# Sequence changes in a nanobody modelled against a death domain-containing protein

The target was a death domain-containing protein from Pteriomorphia.

Target sequence, possibly one domain of the protein: MGKKSPQKLDKAQNSASQQSSSTSALKKEAAVLKDTSLAVLSRELGALDKHSGLMLGMYLNVPNTTIVNIANAASDDGYSDVSDRTRIDTTQKILLTWKDSWKDMRPKIKEREKVKELARAVTEMGKSEMASVITEKHGENAELTADAFTGLTS

Starting nanobody (both chains numbered sequentially, with no antibody scheme): QVQLQESGGGLVQAGGSLRLSCTVSGRTFDNAIFGWFRQAAGKGREFVAAMLGSGQPLYHTDSVKGRFTISKDSAKNTMYLQMNSLKPEDTAVYYCAHFPDVPGNQPRPPNVNWGQGTQVTVSS

A model of the two together, with the target as the first chain:
Amino acid sequence: MGKKSPQKLDKAQNSASQQSSSTSALKKEAAVLKDTSLAVLSRELGALDKHSGLMLGMYLNVPNTTIVNIANAASDDGYSDVSDRTRIDTTQKILLTWKDSWKDMRPKIKEREKVKELARAVTEMGKSEMASVITEKHGENAELTADAFTGLTS
Amino acid sequence: QVQLQESGGGLVQAGGSLRLSCTVSGRTFDNAIFGWFRQAAGKGREFVAAMLGSGQPLYHTDSVKGRFTISKDSAKNTMYLQMNSLKPEDTAVYYCAHFPDVPGNQPRPPNVNWGQGTQVTVSS
């Protein structure tokens, strides 16, 4: 039964697009934790008010000095009167710091446990409807989208 | 093991003032974030204000901006919430909360420590 399965190997120098899409690693990142999903969450929280992005970092156990350093770097006056854009960017830095903290953990944590931690933190900060969106989209293997949060108020 | 004890709640008329205290035992204020939250009957806990253990304020929610001030007395290991110009909608149980730094090599457990709460009732 001879199937020719050789990749033509000619490893093309920049066939990266096909390679990046075809390598479904065993530990595929959860769609709700992709950078694009975290950017949506950051926009929702940072635009909502001045404190929710910082609080999420606290509930996720991002080091407190890191949270303060990020907030202080965003504004000359200690994170007062910052724009929505600045709050969104600050929240995104905090969430990416949180996600990056897992990469050095040993043993490696399953993606579903990271999602549970995110949903727990969002729930504990009082945003249970947003946490439900995260859990539902994870169950669908879907990314977070802005329309999934439409109409939610804190 | 951190323990938090709130005090200073009570009944006050609209427009009045109260100062809540949160005494912290088992740990100093350093490197932690401390906050005040409140929970009105039938509602979830709502963030009110936070500060670093060093005393630097981080933020207040908009509904209390200009009326409430968070501060500390490190010698007494006590955080305060000064509440001025109180309104009936400020009626709630007020909790203090402690968010410690987490060692980087441990699982990520729930990290918020809560006090038992103190009732604030603002009559119209």

All structures and effects on binding described here were computed, and none was measured in an experiment.

## 1. p.Pro110Ala

Alanine replaced Pro110 in the binder's CDR3. The starting design could not be placed reliably on the target, so the proline had no known partners. The change left the predicted affinity about the same. The variant's placement was equally uncertain, which revealed little about this position, and the starting sequence remained the working design.

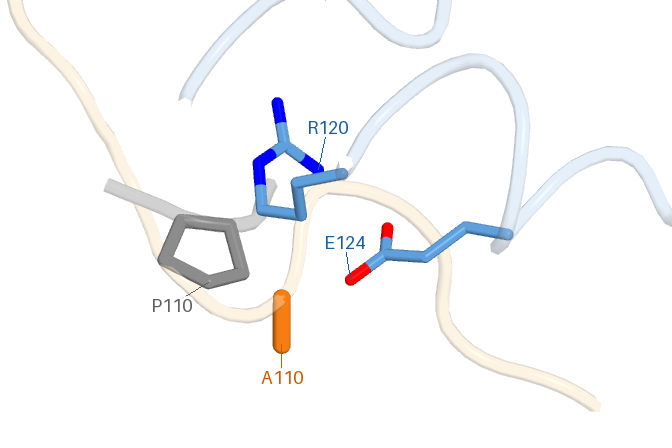
The p.Pro110Ala site with target Arg120 and Glu124, showing the old side chain in gray, the new one in orange and target residues in blue. Here and below, any dashes link polar atoms that lie close in one sampled model; the description keeps to bonds found in a majority of the models.

## 2. p.Pro109Glu

The neighbouring CDR3 proline, likewise without assignable contacts, became glutamate. Under this change, the predicted affinity rose sharply. The binder now adopted a well-defined pose, with the backbone of Glu109 hydrogen-bonded to target Asn61. Proline restricts the backbone and lacks an amide hydrogen, so its removal may have mattered more than the added charge. This variant became the working design.

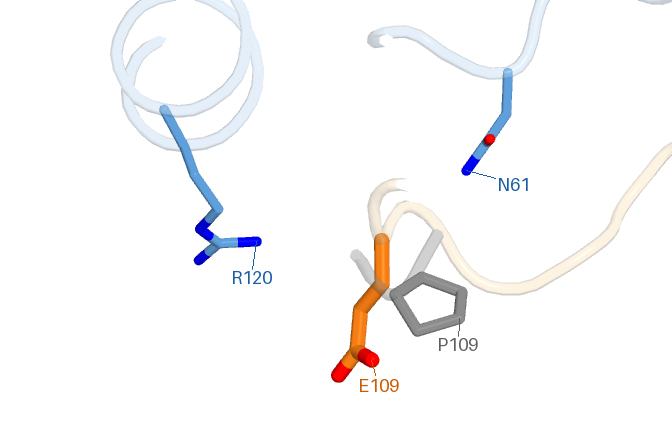
The p.Pro109Glu site with target Asn61 and Arg120.

## 3. p.Asn31Thr/p.Arg108Trp/p.Asn111Leu

In CDR1, Asn31 had rested against target Thr65. In CDR3, Arg108 had hydrogen-bonded to target Ser101 and lain against target Trp102 and Glu117, while the backbone of Asn111 had bonded to target Asn61. Carrying all three changes, the binder was predicted to bind worse than the working design.

The pose shifted. Thr31 kept its partner and added a backbone bond to target Asn64, and Leu111 met target Tyr59 and Arg120, but Trp108 found no lasting contact. Binder Pro100 also lost its backbone bond to target Asn64, and binder Pro110 left target Arg120. Losing the arginine's polar contacts was a plausible cause, though the changes could not be separated. None was kept.

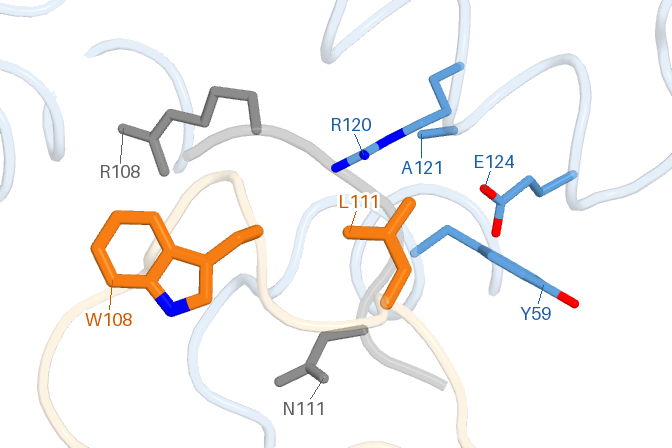
The p.Arg108Trp/p.Asn111Leu sites with target Tyr59, Arg120, Ala121 and Glu124.

## 4. p.Asn111Pro

Binder Asn111, whose backbone bonded to target Asn61, was next changed alone, to proline. The modelled complex appeared far less stable than that of the working design. No dependable pose remained, and the variant was discarded. Since the leucine-bearing variant had still docked, proline's constraint on the backbone probably distorted the loop beyond the loss of one bond.

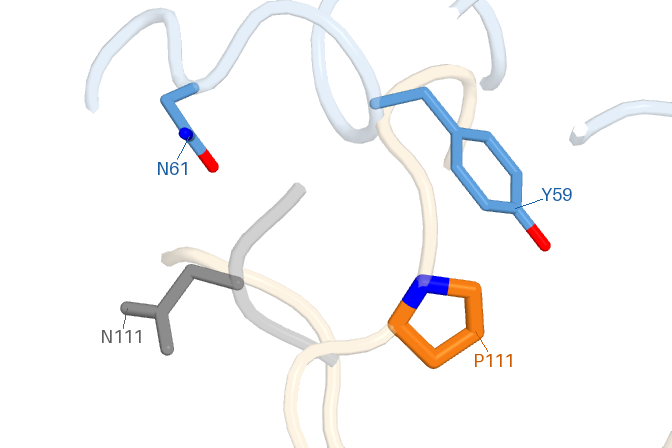
The p.Asn111Pro site with target Tyr59 and Asn61.

## 5. p.Gln56Arg

Arginine replaced Gln56 of CDR2, which had only grazed target Gly78. The binder was now expected to bind the target less readily. Arg56 merely brushed target Val68 and Asn72, and although binder Leu58 gained contact with that valine, binder Asn31 lost contact with target Thr65. The long, charged side chain apparently found no useful partner at this edge of the interface, and glutamine was retained.

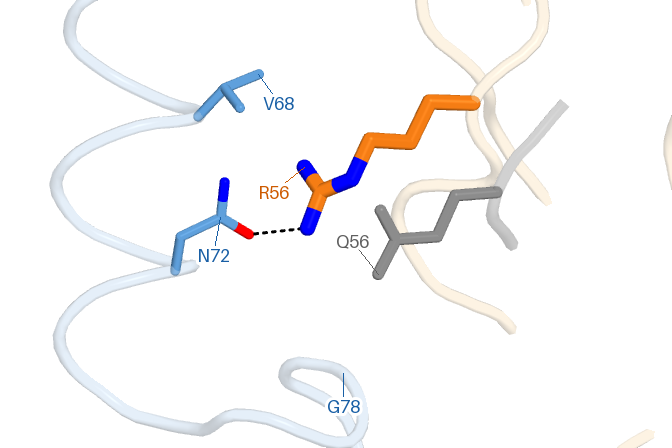
The p.Gln56Arg site with target Val68, Asn72 and Gly78.

## 6. p.Val102Pro

Val102 in CDR3 had lain against target Asn61. Proline in its place lowered the predicted affinity. Pro102 touched both Asn61 and Pro63 of the target, but the backbone bond from binder Pro100 to target Asn64 disappeared. The ring may have forced an unfavourable shape on this stretch of the loop, and valine stayed.

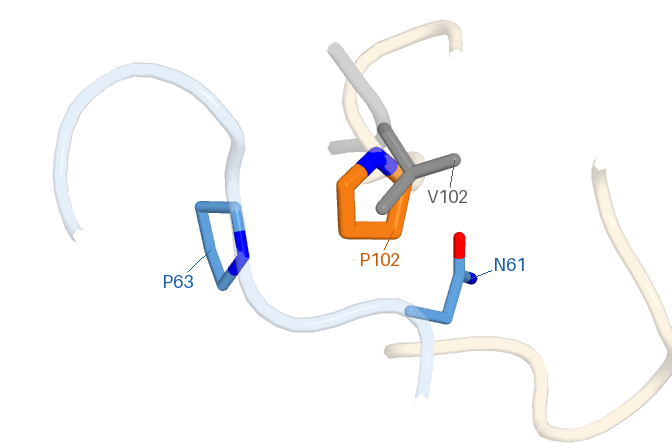
The p.Val102Pro site with target Asn61 and Pro63.

## 7. p.Phe99Met

Phe99 of CDR3 had sat against target Met58 and Tyr59, with its backbone bonded to target Asn64. With methionine there, the computed affinity fell steeply. The binder could no longer be positioned with any certainty. Methionine is also hydrophobic, so this helical patch probably needed the broad, rigid face of an aromatic ring. Phenylalanine was retained.

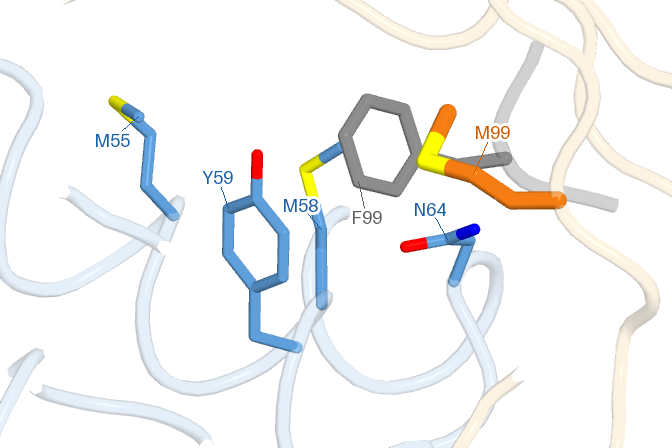
The p.Phe99Met site with target Met55, Met58, Tyr59 and Asn64.

## 8. p.Gln56Arg/p.Glu109Pro/p.Val112Thr

This variant altered binder Gln56, which grazed target Gly78, Glu109, whose backbone bonded to target Asn61, and Val112, which lay against target Tyr59. It was predicted to bind worse than the working design.

In a shifted pose, neither Arg56 nor Thr112 held a persistent contact, and Pro109 only skimmed target Asn61 and Glu117. Arg56 and Pro109 had each fared poorly in earlier comparisons, so the effect of the more polar Thr112 remained unknown. The working design stood.

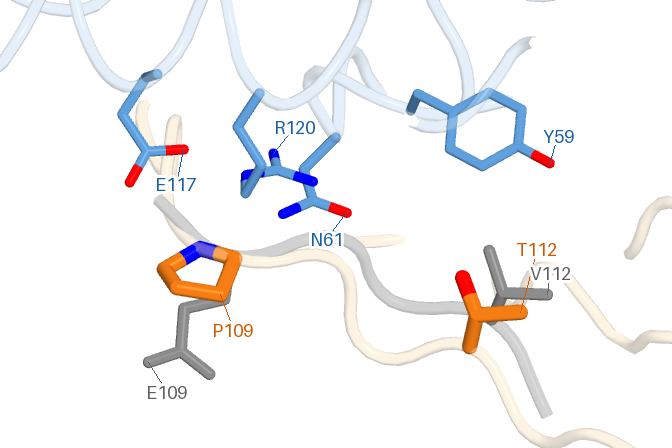
The p.Glu109Pro/p.Val112Thr sites with target Tyr59, Asn61, Glu117 and Arg120.

## 9. p.Arg108Lys

Lysine replaced binder Arg108, which had bonded to the side chain and backbone of target Ser101 and lain against target Trp102 and Glu117. The predicted complex appeared less stable. Lys108 kept only a backbone bond to target Glu117, and binder Val112 parted from target Tyr59. Positive charge alone seemed insufficient: arginine's flat guanidinium group can donate several hydrogen bonds while lying against an aromatic ring. Arginine was kept.

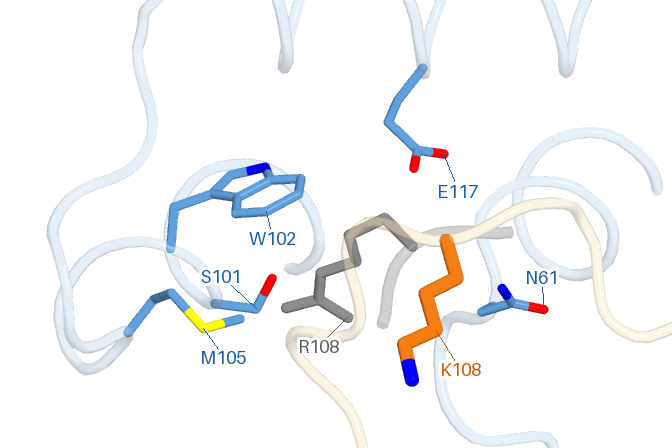
The p.Arg108Lys site with target Asn61, Ser101, Trp102, Met105 and Glu117.

## 10. p.Phe29Asp/p.Gly104Trp/p.Asn105Pro

Neither Phe29 in CDR1 nor Gly104 in CDR3 had made a lasting contact, and binder Asn105 had only brushed target Ser101, Asp104 and Met105. With the three changes, the binder was expected to bind far more readily.

Trp104 lay against target Asn61, Val62, Pro63, Thr97 and Ser101, and hydrogen-bonded to the target backbone at Leu60 and Asn61. Binder Pro105 met target Asn61 and binder Pro103 met target Pro63, while Asp29 stayed out of contact and binder Pro100 lost its bond to target Asn64. The large indole plausibly covered surface that glycine had left bare, but no change was tested alone. All three entered the working design.

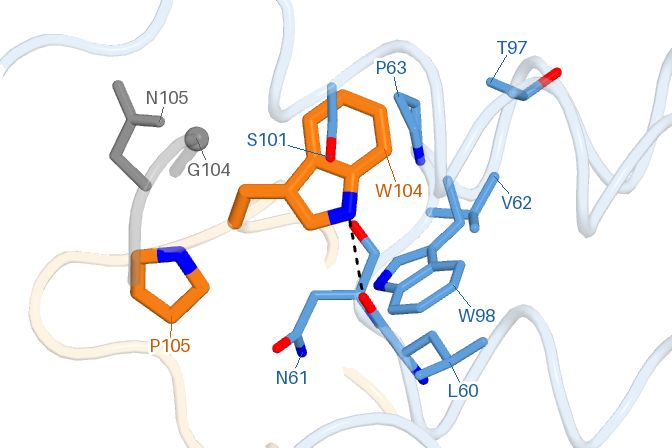
The p.Gly104Trp/p.Asn105Pro sites with target Leu60, Asn61, Val62, Pro63, Thr97 and Ser101.

## 11. p.Pro110Thr

Binder Pro110 now rested against target Arg120 and Glu124. Introducing threonine compromised the predicted affinity. Thr110 hydrogen-bonded to both residues and to the backbone of target Tyr59, and binder Val102, Pro105 and Glu109 also gained contacts. However, binder Trp104 lost bonds to the backbone of target Leu60 and Asn61, and binder Pro103 left target Pro63. Proline may have held the loop in a shape worth more than the new hydrogen bonds, and it was retained.

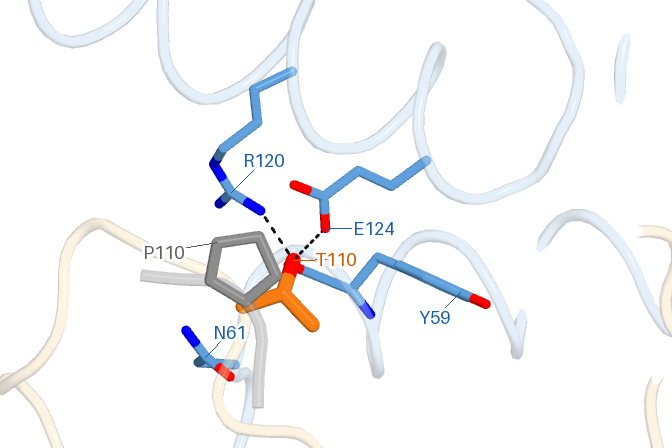
The p.Pro110Thr site with target Tyr59, Asn61, Arg120 and Glu124.

## 12. p.Gln106Pro

Gln106 of CDR3 had made only glancing contact with target Met105. Under the change to proline, the predicted affinity moved upward. Pro106 settled against target Asn61 and Ser101, and binder Val102 took over from Pro103 against target Pro63. Binder Trp104 gave up bonds to the backbone of target Leu60 and Asn61 but now touched and hydrogen-bonded to target Asp104. A compact ring probably both fitted the site and stiffened the loop. This variant became the working design.

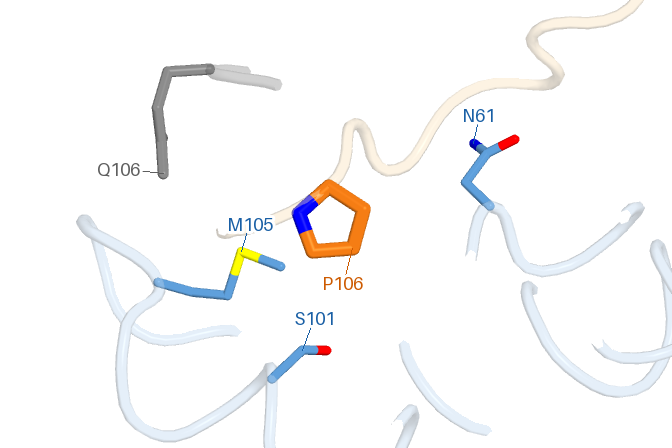
The p.Gln106Pro site with target Asn61, Ser101 and Met105.

## 13. p.Ile33Ser/p.Asp101Thr/p.Trp104Tyr

Ile33 of CDR1 had lain against target Met58 and Asn64, and binder Asp101 had touched that asparagine and bonded to its backbone. Binder Trp104 had covered target Pro63, Thr97, Ser101 and Asp104, with a hydrogen bond to the last. Carrying the three changes, the binder was predicted to bind far worse.

No reliable pose emerged, and the variant was dropped. Shrinking the side chains at 33 and 104 probably removed nonpolar contact from separate patches at once, although the loss could not be assigned to any one change.

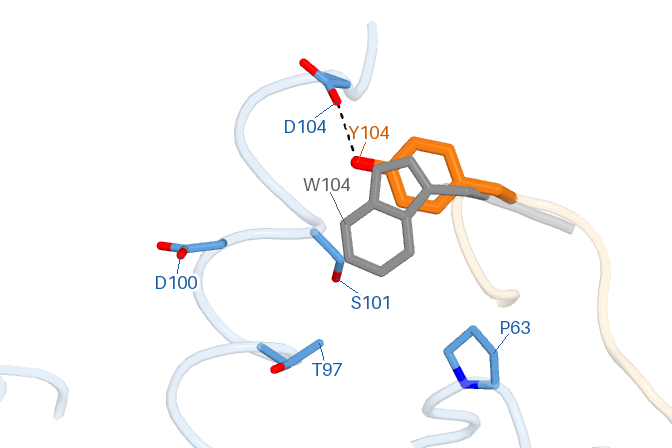
The p.Trp104Tyr site with target Pro63, Thr97, Asp100, Ser101 and Asp104.

## 14. p.Pro106His

Histidine replaced binder Pro106, which sat against target Asn61 and Ser101. The modelled complex appeared much less stable. His106 touched target Asn61 and Trp102 and bonded to target Ser101, and binder Pro110 and Asn111 gained contacts. Yet binder Val102 left target Pro63, and binder Trp104 lost its hold on target Asp104. Like glutamine, histidine is larger than proline and frees the backbone, which may have unsettled its neighbours. Proline stayed.

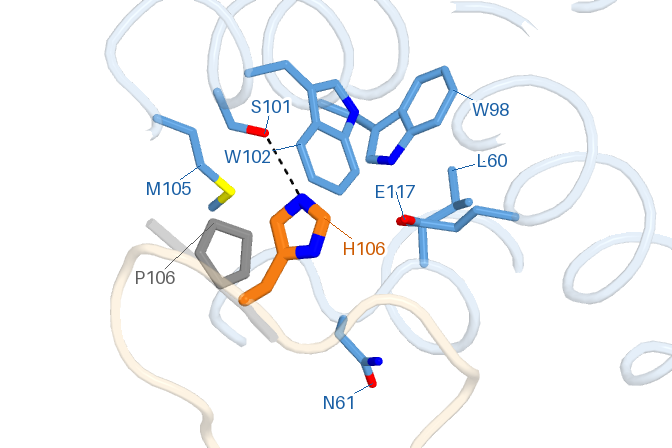
The p.Pro106His site with target Asn61, Ser101, Trp102 and Met105.

## 15. p.Asp101Ser

Binder Asp101, which touched target Asn64 and bonded to its backbone, was changed to serine. The binder was expected to bind the target much as before. The serine only grazed target Asn64, suggesting that neither the aspartate's charge nor its hydrogen bond was essential. The working design kept aspartate.

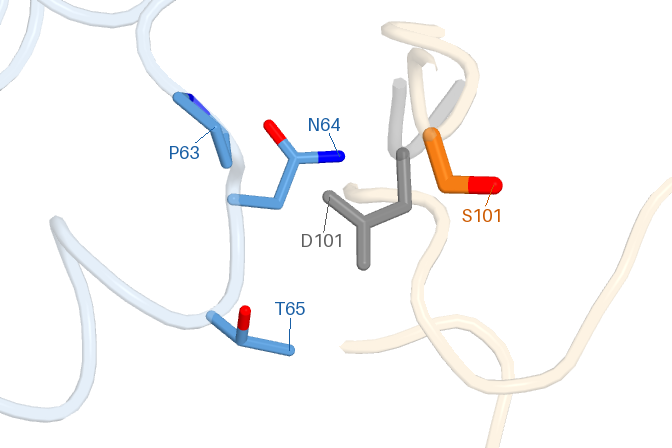
The p.Asp101Ser site with target Pro63, Asn64 and Thr65.

## 16. p.Asp101Lys

The same aspartate, bonded to target Asn64, was then replaced by lysine. This change reduced the predicted affinity. Lys101 scarcely reached the asparagine. Binder Pro100 and Asn111 gained backbone bonds to target Asn64 and Asn61, respectively, but binder Trp104 lost contact with target Pro63, Thr97 and Ser101. Because serine had been tolerated, the likelier cause was a disturbance of the loop by lysine's length or positive charge. The change was not kept.

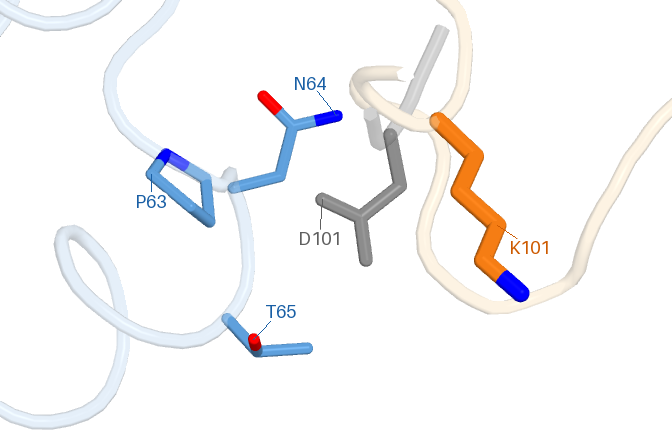
The p.Asp101Lys site with target Pro63, Asn64 and Thr65.

## The resulting design and the preferences of the target

The best design was variant 12, which differed from the start by p.Phe29Asp/p.Gly104Trp/p.Asn105Pro/p.Gln106Pro/p.Pro109Glu. It had a confidently modelled interface and was predicted to bind far better than the starting nanobody.

Final sequence: QVQLQESGGGLVQAGGSLRLSCTVSGRTDDNAIFGWFRQAAGKGREFVAAMLGSGQPLYHTDSVKGRFTISKDSAKNTMYLQMNSLKPEDTAVYYCAHFPDVPWPPPREPNVNWGQGTQVTVSS

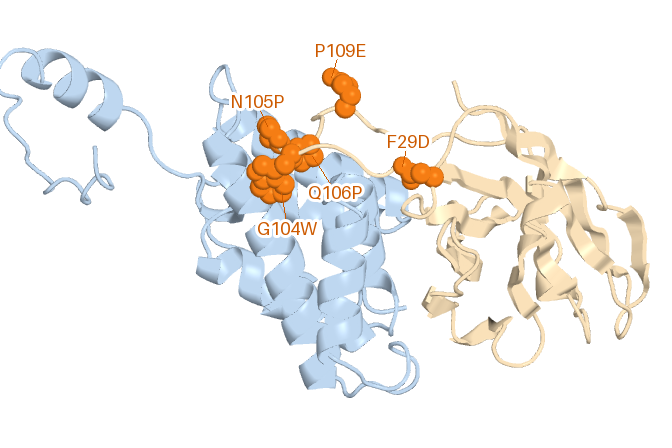
The whole final complex, with the target in pale blue, the binder in pale orange and the side chains that differ from the start as orange spheres.

The predictions favoured nonpolar cover for the target's helical patch from His51 to Tyr59, above all an aromatic ring at binder position 99. Binder Ile33, Phe37, Phe47, Tyr59 and Trp114 completed that cover, though none was varied alone. Target Asn61 and Asn64 were held largely through the binder's backbone, at positions 107 and 109 for the former and 31 and 99 for the latter.

Further along CDR3, the predictions favoured a compact proline at 106, a non-proline residue such as glutamate at 109, and proline over threonine at 110. They also favoured arginine at 108, which in the final model lay against target Trp102, Met105 and Ile109 and formed a salt bridge with target Glu117. Trp104 and Pro105 formed a broad contact running from target Pro63 to Met105, but their benefit was shown only jointly with Asp29. Binder position 101 accepted a short polar side chain, either aspartate or serine.

The predictions disfavoured proline at binder positions 102, 109 and 111, methionine at 99, histidine at 106, lysine at 101 or 108, and arginine at 56. New hydrogen bonds did not by themselves improve predicted binding, and this target appeared to prefer a CDR3 that was rigid at the right positions, with its aromatic rings and arginine closely seated.